Researcher: The target is a DUF2218 domain-containing protein from Actinomycetes, possibly a single domain of it: MTNTATATVATTAAPRYAKQLASHLGRRSEIKEIGEDIAIVLTVGECRLHSTPEALELTATADTEEDLKTVTRVVGSHLERFGQRNELAVDWNY

The starting binder is an antibody Fv: VH: QVQLQQSGDDLVKPGASVKLSCKASGYTFDDDIFDWIKQRPGQGLEWIGRIIPGFGWIYYNEIFKGKATLTVDISSSTAYIQLSSLSSEDSAVYFCARGNILNPRLEYWGQGTSVTVSS VL: DIQMTQSPASLSASVGETVTITCRTSGDVRGYVAWYQQKQGKSPQLLVYNANKLADGVPSRFSGSGSVTQYTLKISSLQPEDFGNYYCQHYRPLPPTFGGGTKVEIK

Structure prediction before any mutation:
């Protein structure tokens, strides 16, 4: 059974933030390019990044609820750090 | 270079508690994990639990719940394990080890602390 | 919880021989397996991670392989300093677990 969480982060700089996430997290994780999307593959799950002109859309998946918590917290906290000046907040829907 | 300096060896009585420390040099990452591993004399390695200071998360091996309590002092970059209600089965070397939550292989190990429980 | 069944429990080999240590897992660990060396009285040291990646500073005579539920550490051209204990570990999913260990003796 796959556990999924989503978040939509309003921004006009979605491609830049997606690239920042991929560059930073890719130091220790696999980055897949799927069409125009990016997937960050962690040992415990993955997070797919989809950029639109108005938002960065995040889809996190994992095999367990605890692993999903890890994926969402790791990705979310890094994105909030990158977007600190613009007060980005990542609110997950589980 | 990352170093993990563990507290000195301890001789303790049955029923007592002991608190061991593991001081990390160069601690700078929210993503770091600290694991504790038990090794009884002549035996293999047994995972006790994990603390992730940047997120405040703690995970325990089921068999160590109630025995071990993991804490961290972020300001001193020091992880702790407290072992309660000590018995002879708790006599072991206790290692701390450091990895990263993104791929949690244990890259750096402390030197180990020997705990001896004697009557 | 996933069990790691490591074999053999011990082996003796001459300098220059090639030895192989195997771990079988009770479930698919997706290649997230590490191998550690522990010399007498010392801490374990990481040799291999992600099944086949060599850790920094580890001699190339060490190699790892495997997938799904079977993983192997190979030591080619065994050297006197390779004496010690070897442990496999998976780190996906929680809790991580270790194999029972293999004692390697040089004769």
């Amino acid at each position: 059974m796959t556990n999924t969480a989503t978040a939509t982060v309003a921004t006009t700089a979605a491609p830049r933030y997606a690239k920042q996430l991929a560059s930073h997290l890719g130091r220790r994780s696999e980055i897949k390019e799927i069409g125009e999307d990016i997937a960050i593959v962690l040992t415990v799950g993955e997070c797919r990044l989809h950029s639109t002109p108005e938002a960065l859309e995040l889809t996190a998946t994992a095999d367990t609820e605890e692993d999903l918590k890890t994926v969402t917290r790791v990705v979310g906290s890094h994105l909030e750090r990158f977007g600190q000046r613009n007060e980005l907040a990542v609110d997950w829907n589980y | 270079q990352v170093q993990l300096q563990q507290s000195g060896d301890d001789l303790v009585k049955p029923g007592a508690s002991v608190k061991l420390s593991c001081k990390a040099s160069g601690y700078t990452f929210d993503d770091d994990i600290f694991d504790w591993i038990k090794q009884r004399p002549g035996q293999g390695l047994e995972w006790i639990g994990r603390i992730i200071p940047g997120f405040g998360w703690i995970y325990y091996n089921e068999i160590f719940k109630g025995k071990a309590t993991l804490t961290v002092d972020i300001s001193s970059s020091t992880a702790y394990i407290q072992l309660s209600s000590l018995s002879s089965e708790d006599s072991a070397v206790y290692f701390c080890a450091r990895g990263n939550i993104l791929n949690p292989r244990l890259e750096y190990w402390g030197q180990g602390t020997s705990v001896t429980v004697s009557s | 919880d996933i069990q790691m069944t490591q074999s053999p429990a011990s082996l003796s080999a001459s300098v220059g021989e090639t030895v192989t240590i195997t771990c079988r897992t009770s479930g698919d660990v997706r290649g997230y397996v590490a191998w550690y060396q522990q010399k007498q009285g010392k801490s374990p040291q990481l040799l291999v991670y992600n099944a086949n990646k060599l850790a920094d500073g580890v001699p190339s005579r060490f190699s790892g392989s495997g997938s799904v539920t079977q993983y192997t550490l190979k030591i080619s051209s065994l050297q006197p300093e390779d004496f010690g204990n070897y442990y496999c570990q998976h780190y996906r999913p929680l809790p991580p677990t270790f194999g029972g260990g293999t004692k390697v003796e040089i004769k």

Where do they meet?

Modeller: Mainly at the target helices carrying R28 and V74, and the loop at T43. Numbering is sequential along each chain; H: and L: mark the antibody's heavy and light chains, and unprefixed residues are the target's. Every structure and outcome here is computed, and none comes from an assay.

Researcher: After the first step, H:D31T with L:P93L, how well does it bind?

Modeller: Probably better, so both mutations are kept. In CDR-H1, threonine gives up aspartate's hydrogen bond to H78 and only grazes V74 and H78. Position L:93 has no lasting contact either way. Elsewhere, H:L102 gains a backbone-to-backbone hydrogen bond with T43, while L:R92 loses its bond to that backbone. Neither mutation can be credited alone.

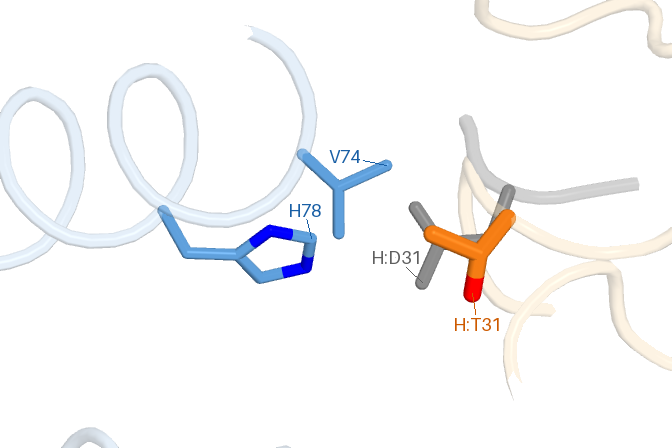
H:D31T beside V74 and H78, with the old side chain gray, the new one orange and target residues blue. Dashes in these pictures mark polar contacts in a single prediction; the description keeps to bonds found in a majority of the models.

Researcher: Does binding get worse or better with H:N100D?

Modeller: Most likely neither, so it is not kept. This CDR-H3 residue rests against R28 as either amide or acid, and the added charge forms no salt bridge.

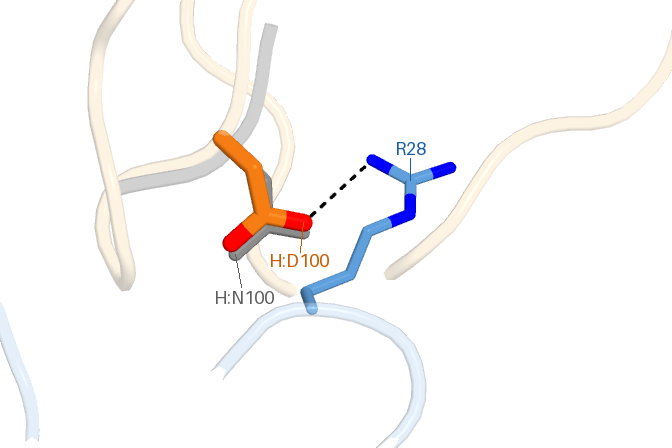
H:N100D beside R28.

Researcher: Is H:R105Y with L:Y32D likely to strengthen binding?

Modeller: No, it probably weakens it greatly, and the binder cannot be placed reliably. H:R105 only brushes R28, whereas L:Y32 in CDR-L1 lies against T43. Trading that ring for a short acid may be costly, but the mutations are not separated.

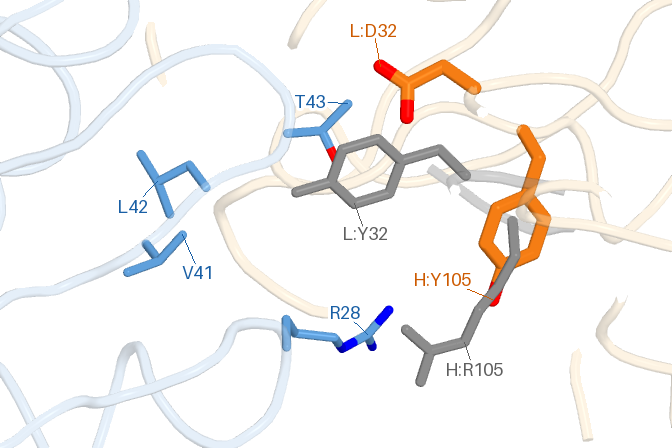
L:Y32D and H:R105Y near R28, L42 and T43.

Researcher: Would L:R30K bind less well than the best design so far?

Modeller: No, about as well in the prediction, and arginine stays. Lysine keeps the salt bridge from CDR-L1 to D63, so either positive side chain seems to serve.

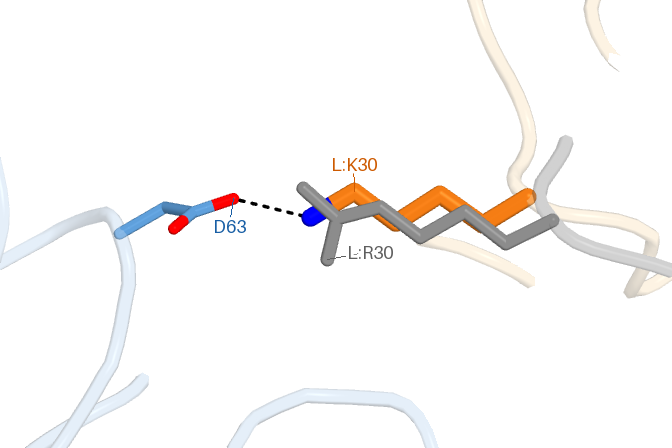
L:R30K beside D63.

Researcher: How does it bind after H:N103R?

Modeller: Probably far less well, with no dependable placement. The asparagine in CDR-H3 sits lightly against R28 and T43. Arginine may be too long for that space, and would bring positive charge near R28.

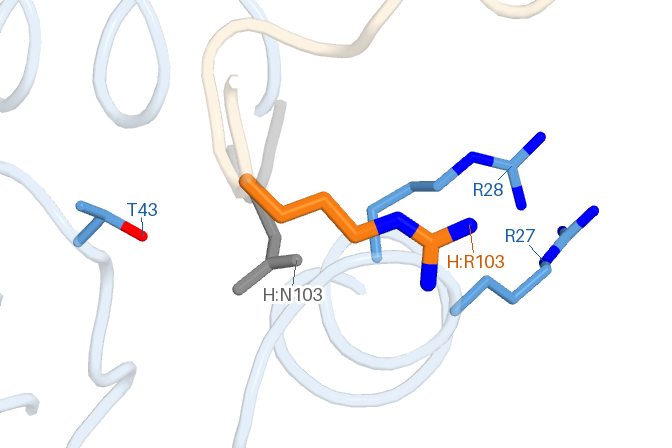
H:N103R near R27, R28 and T43.

Researcher: Worse or better with H:F29I and H:N103Y?

Modeller: Much worse, most likely. Isoleucine loses the contacts that the CDR-H1 phenylalanine makes with R27 and R28. The tyrosine hydrogen-bonds to the backbone of L25 and R28 and touches S29 and L42, but H:N100 and H:L102 lose their hold on R28. Bulk at H:103 may displace its neighbours, though the lost phenylalanine could matter too.

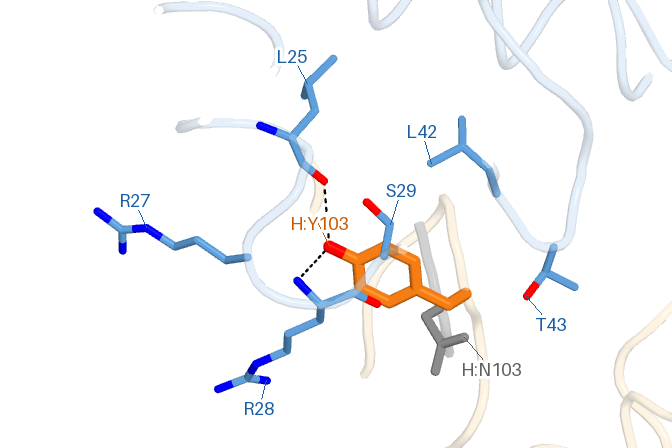
H:N103Y among L25, R28, S29 and L42.

Researcher: Are H:Y59W and H:R105A together likely to help?

Modeller: No, they probably weaken binding. In CDR-H2, tryptophan turns a faint contact with E66 into a hydrogen bond, while alanine loses arginine's slight touch on R28. These contacts don't explain the decline.

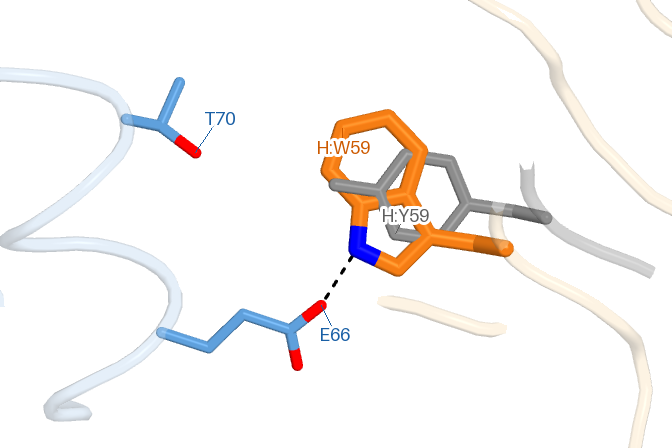
H:Y59W near E66 and T70.

Researcher: Would H:F55L, H:Y59F and H:L102F together bind less well?

Modeller: Yes, far less well by prediction, and the binder's position becomes uncertain. H:F55 normally covers R73 and V74, H:Y59 skims E66, and H:L102 nestles among L25, R28 and L42. A ring might overfill the leucine's pocket, but any of these mutations could contribute.

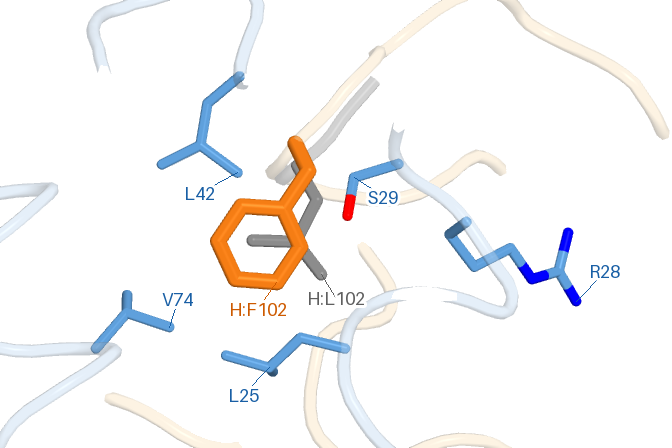
H:L102F among L25, R28, L42 and V74.

Researcher: How does it fare after H:F29Y, H:T31I and L:Y32N?

Modeller: Probably far worse, again without a trustworthy arrangement. The mutations add a hydroxyl to the ring against R27 and R28, add bulk near V74 and H78, and remove the ring against T43. Both substitutions so far at L:32 are small and polar and accompany large drops, which is suggestive without isolating a cause.

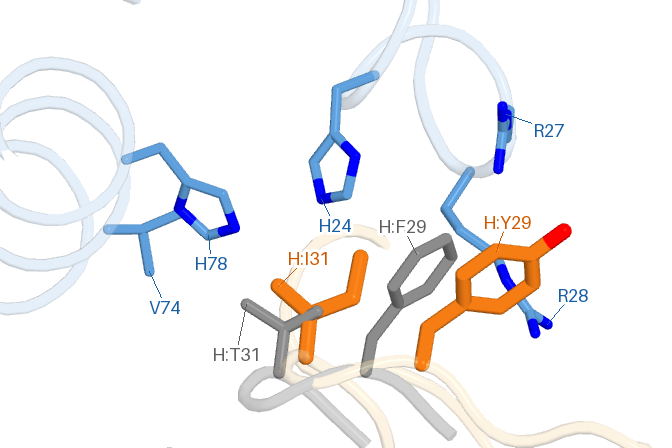
H:F29Y and H:T31I near R27, R28, V74 and H78.

Researcher: Does binding get worse or better with L:L94T?

Modeller: Much better, most likely, and this becomes the best design so far. The leucine in CDR-L3 has no stable partner. Threonine hydrogen-bonds to D67 through both its side chain and its backbone, plausibly anchoring the loop, since a small hydroxyl group suits a carboxylate. CDR-H2 also adjusts: H:F55 reaches S77 and H:Y59 hydrogen-bonds to T70, while H:W57 leaves T70.

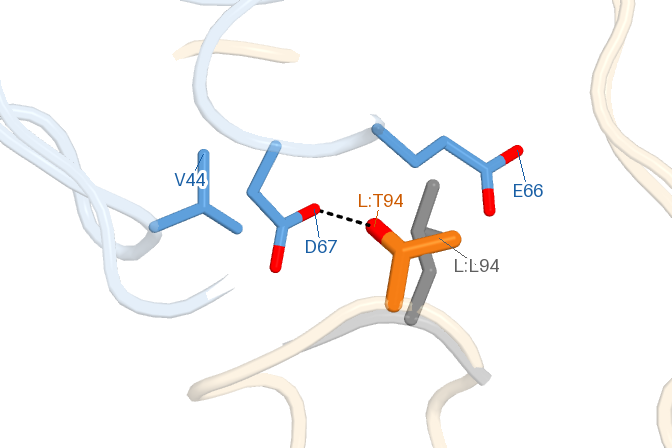
L:L94T near V44, E66 and D67, with the old binder overlaid on the new pose.

Researcher: Is H:P104N with L:R92T likely to strengthen binding?

Modeller: No, it probably weakens it sharply. L:R92 in CDR-L3 forms a salt bridge with D63 and a hydrogen bond to the T43 backbone; short, neutral threonine keeps neither. Asparagine also meets T43 more loosely than proline does. Losing the arginine seems the larger chemical cost.

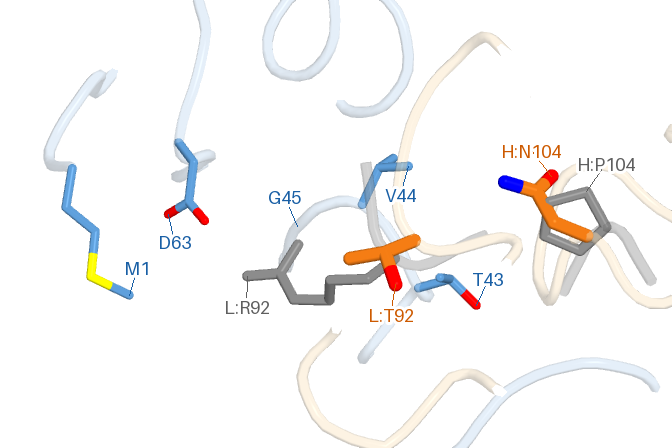
L:R92T and H:P104N near T43, V44 and D63.

Researcher: Would L:R92T with H:N103T bind less well than the best design so far?

Modeller: Yes, it is predicted to be far worse. The arginine's bonds vanish, H:103 loses the hydrogen bond that asparagine now makes to T43, and L:T94 loses its backbone bond to D67. The shared mutation casts suspicion on L:R92T.

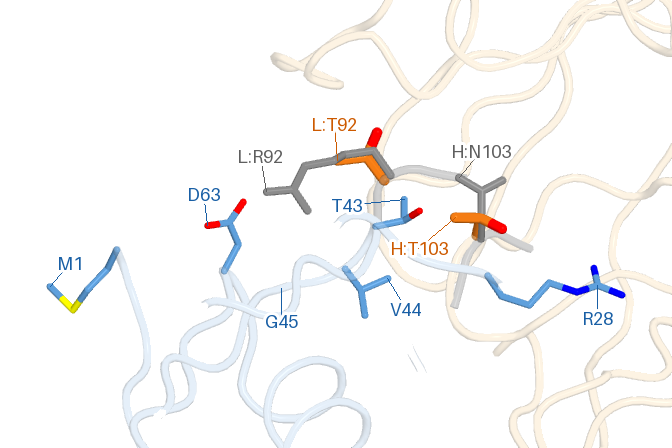
L:R92T and H:N103T near R28, T43 and D63.

Researcher: How well does it bind after H:N100D with L:Y91S?

Modeller: Probably far less well. Both H:D100 and H:D32 gain salt bridges to R28, but serine only skims T43, where the CDR-L3 tyrosine sits firmly. H:N100D alone is neutral in the earlier design, so the missing ring is the likelier cause.

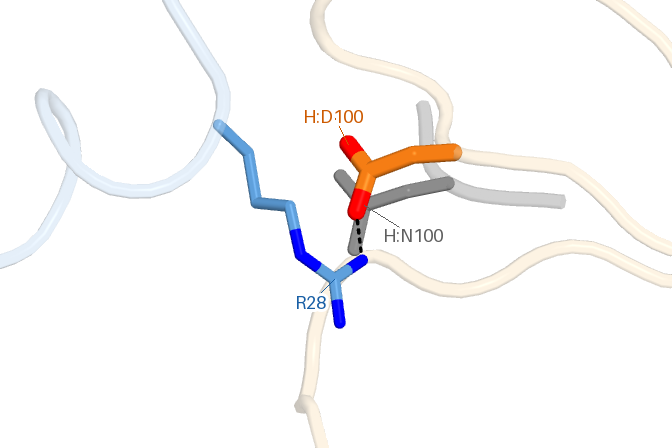
H:N100D beside R28.

Researcher: Worse or better with H:L102I and L:L93S?

Modeller: Worse, most likely. Isoleucine keeps R28 and reaches V74, but loses leucine's contacts with L25, S29 and L42 and its backbone bonds to T43. Branching next to the backbone may spoil the fit. Position L:93 is marginal with either residue, though its share is unknown.

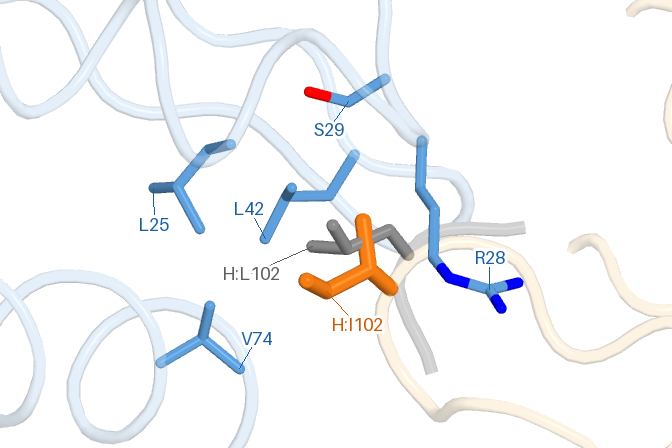
H:L102I among L25, R28, S29, L42 and V74.

Researcher: Is H:N103T with L:Y32F likely to improve binding?

Modeller: No, it is probably neutral, and neither is kept. Phenylalanine lies against T43 as tyrosine does, suggesting that the ring matters more than the hydroxyl. Threonine loses the hydrogen bond to T43 with no evident net penalty.

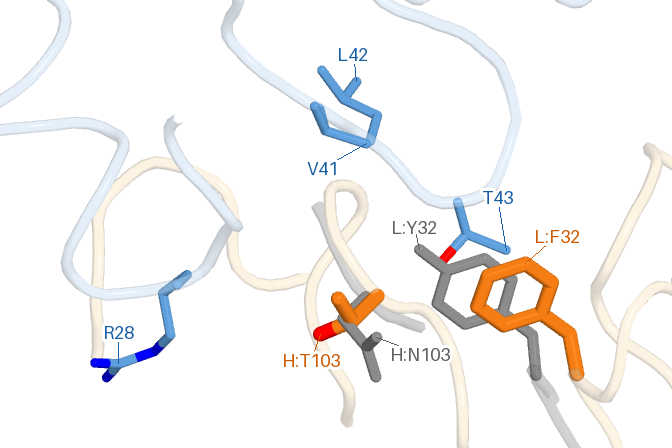
L:Y32F and H:N103T near R28, L42 and T43.

Researcher: Would H:I33T, H:N103T and H:P104N together bind less well?

Modeller: No, they are predicted to bind better, and all are carried forward. H:T103 bonds to T43 through its backbone, and H:N104 extends proline's T43 contact to V44. H:Y59 gains a hydrogen bond to R73, while position H:33 has no persistent contact before or after. Credit cannot be divided, but the result further implicates L:R92T in the earlier drops.

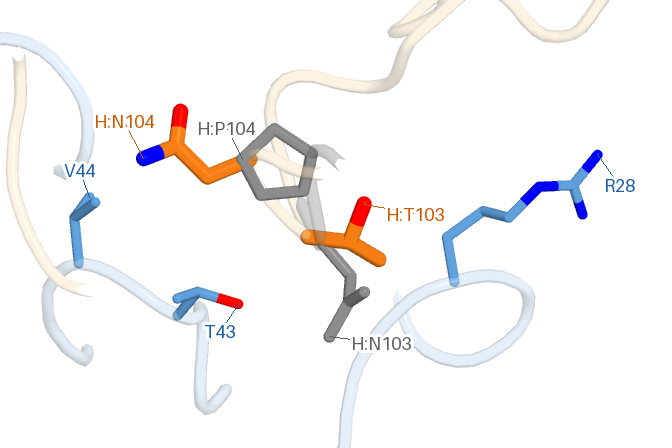
H:N103T and H:P104N near R28, T43 and V44.

Researcher: How does it bind after H:Y27E?

Modeller: Probably about as well as before, so tyrosine stays. This CDR-H1 ring only brushes R28, and glutamate finds no regular partner, despite the opposite charge nearby.

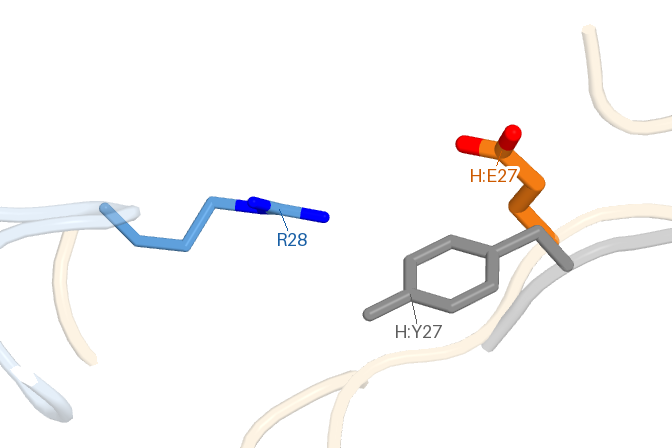
H:Y27E near R28.

Researcher: Which design is best overall?

Modeller: The one with H:D31T, H:I33T, H:N103T, H:P104N, L:P93L and L:L94T. It is predicted to bind far better than the start, with a confidently modelled interface: VH: QVQLQQSGDDLVKPGASVKLSCKASGYTFDTDTFDWIKQRPGQGLEWIGRIIPGFGWIYYNEIFKGKATLTVDISSSTAYIQLSSLSSEDSAVYFCARGNILTNRLEYWGQGTSVTVSS VL: DIQMTQSPASLSASVGETVTITCRTSGDVRGYVAWYQQKQGKSPQLLVYNANKLADGVPSRFSGSGSVTQYTLKISSLQPEDFGNYYCQHYRLTPPTFGGGTKVEIK

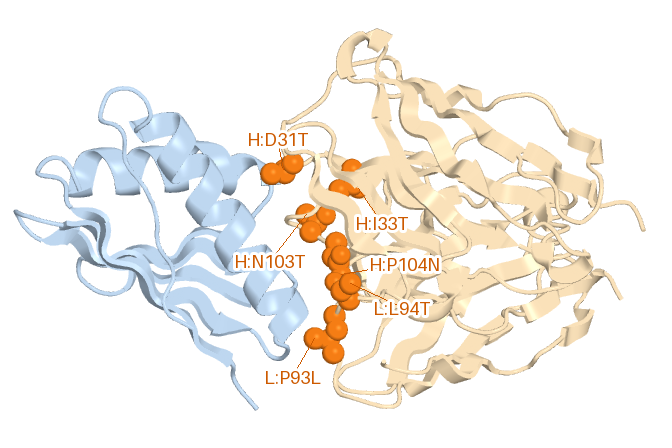
The final complex, with the target pale blue, the binder pale orange and the changed side chains as orange spheres.

Researcher: What does this target want from a binder?

Modeller: The predictions favor threonine at L:94 to hydrogen-bond with D67, the clearest single gain. Less directly, they favor leucine at H:102 among L25, R28 and L42, arginine at L:92 reaching D63 and T43, and aromatic rings at L:32 and L:91 beside T43. Compact polar residues suit H:103 and H:104. Along the helices, the favored design keeps aromatics at H:29, H:55, H:57 and H:59, and H:D30 paired with R81.

They argue against bulk at H:103 and, from combined mutations, against shortening L:R92, replacing H:L102 or removing the rings around T43. Extra acids near R28 bring no predicted benefit, and a new bond seems worth little if existing contacts are lost with it.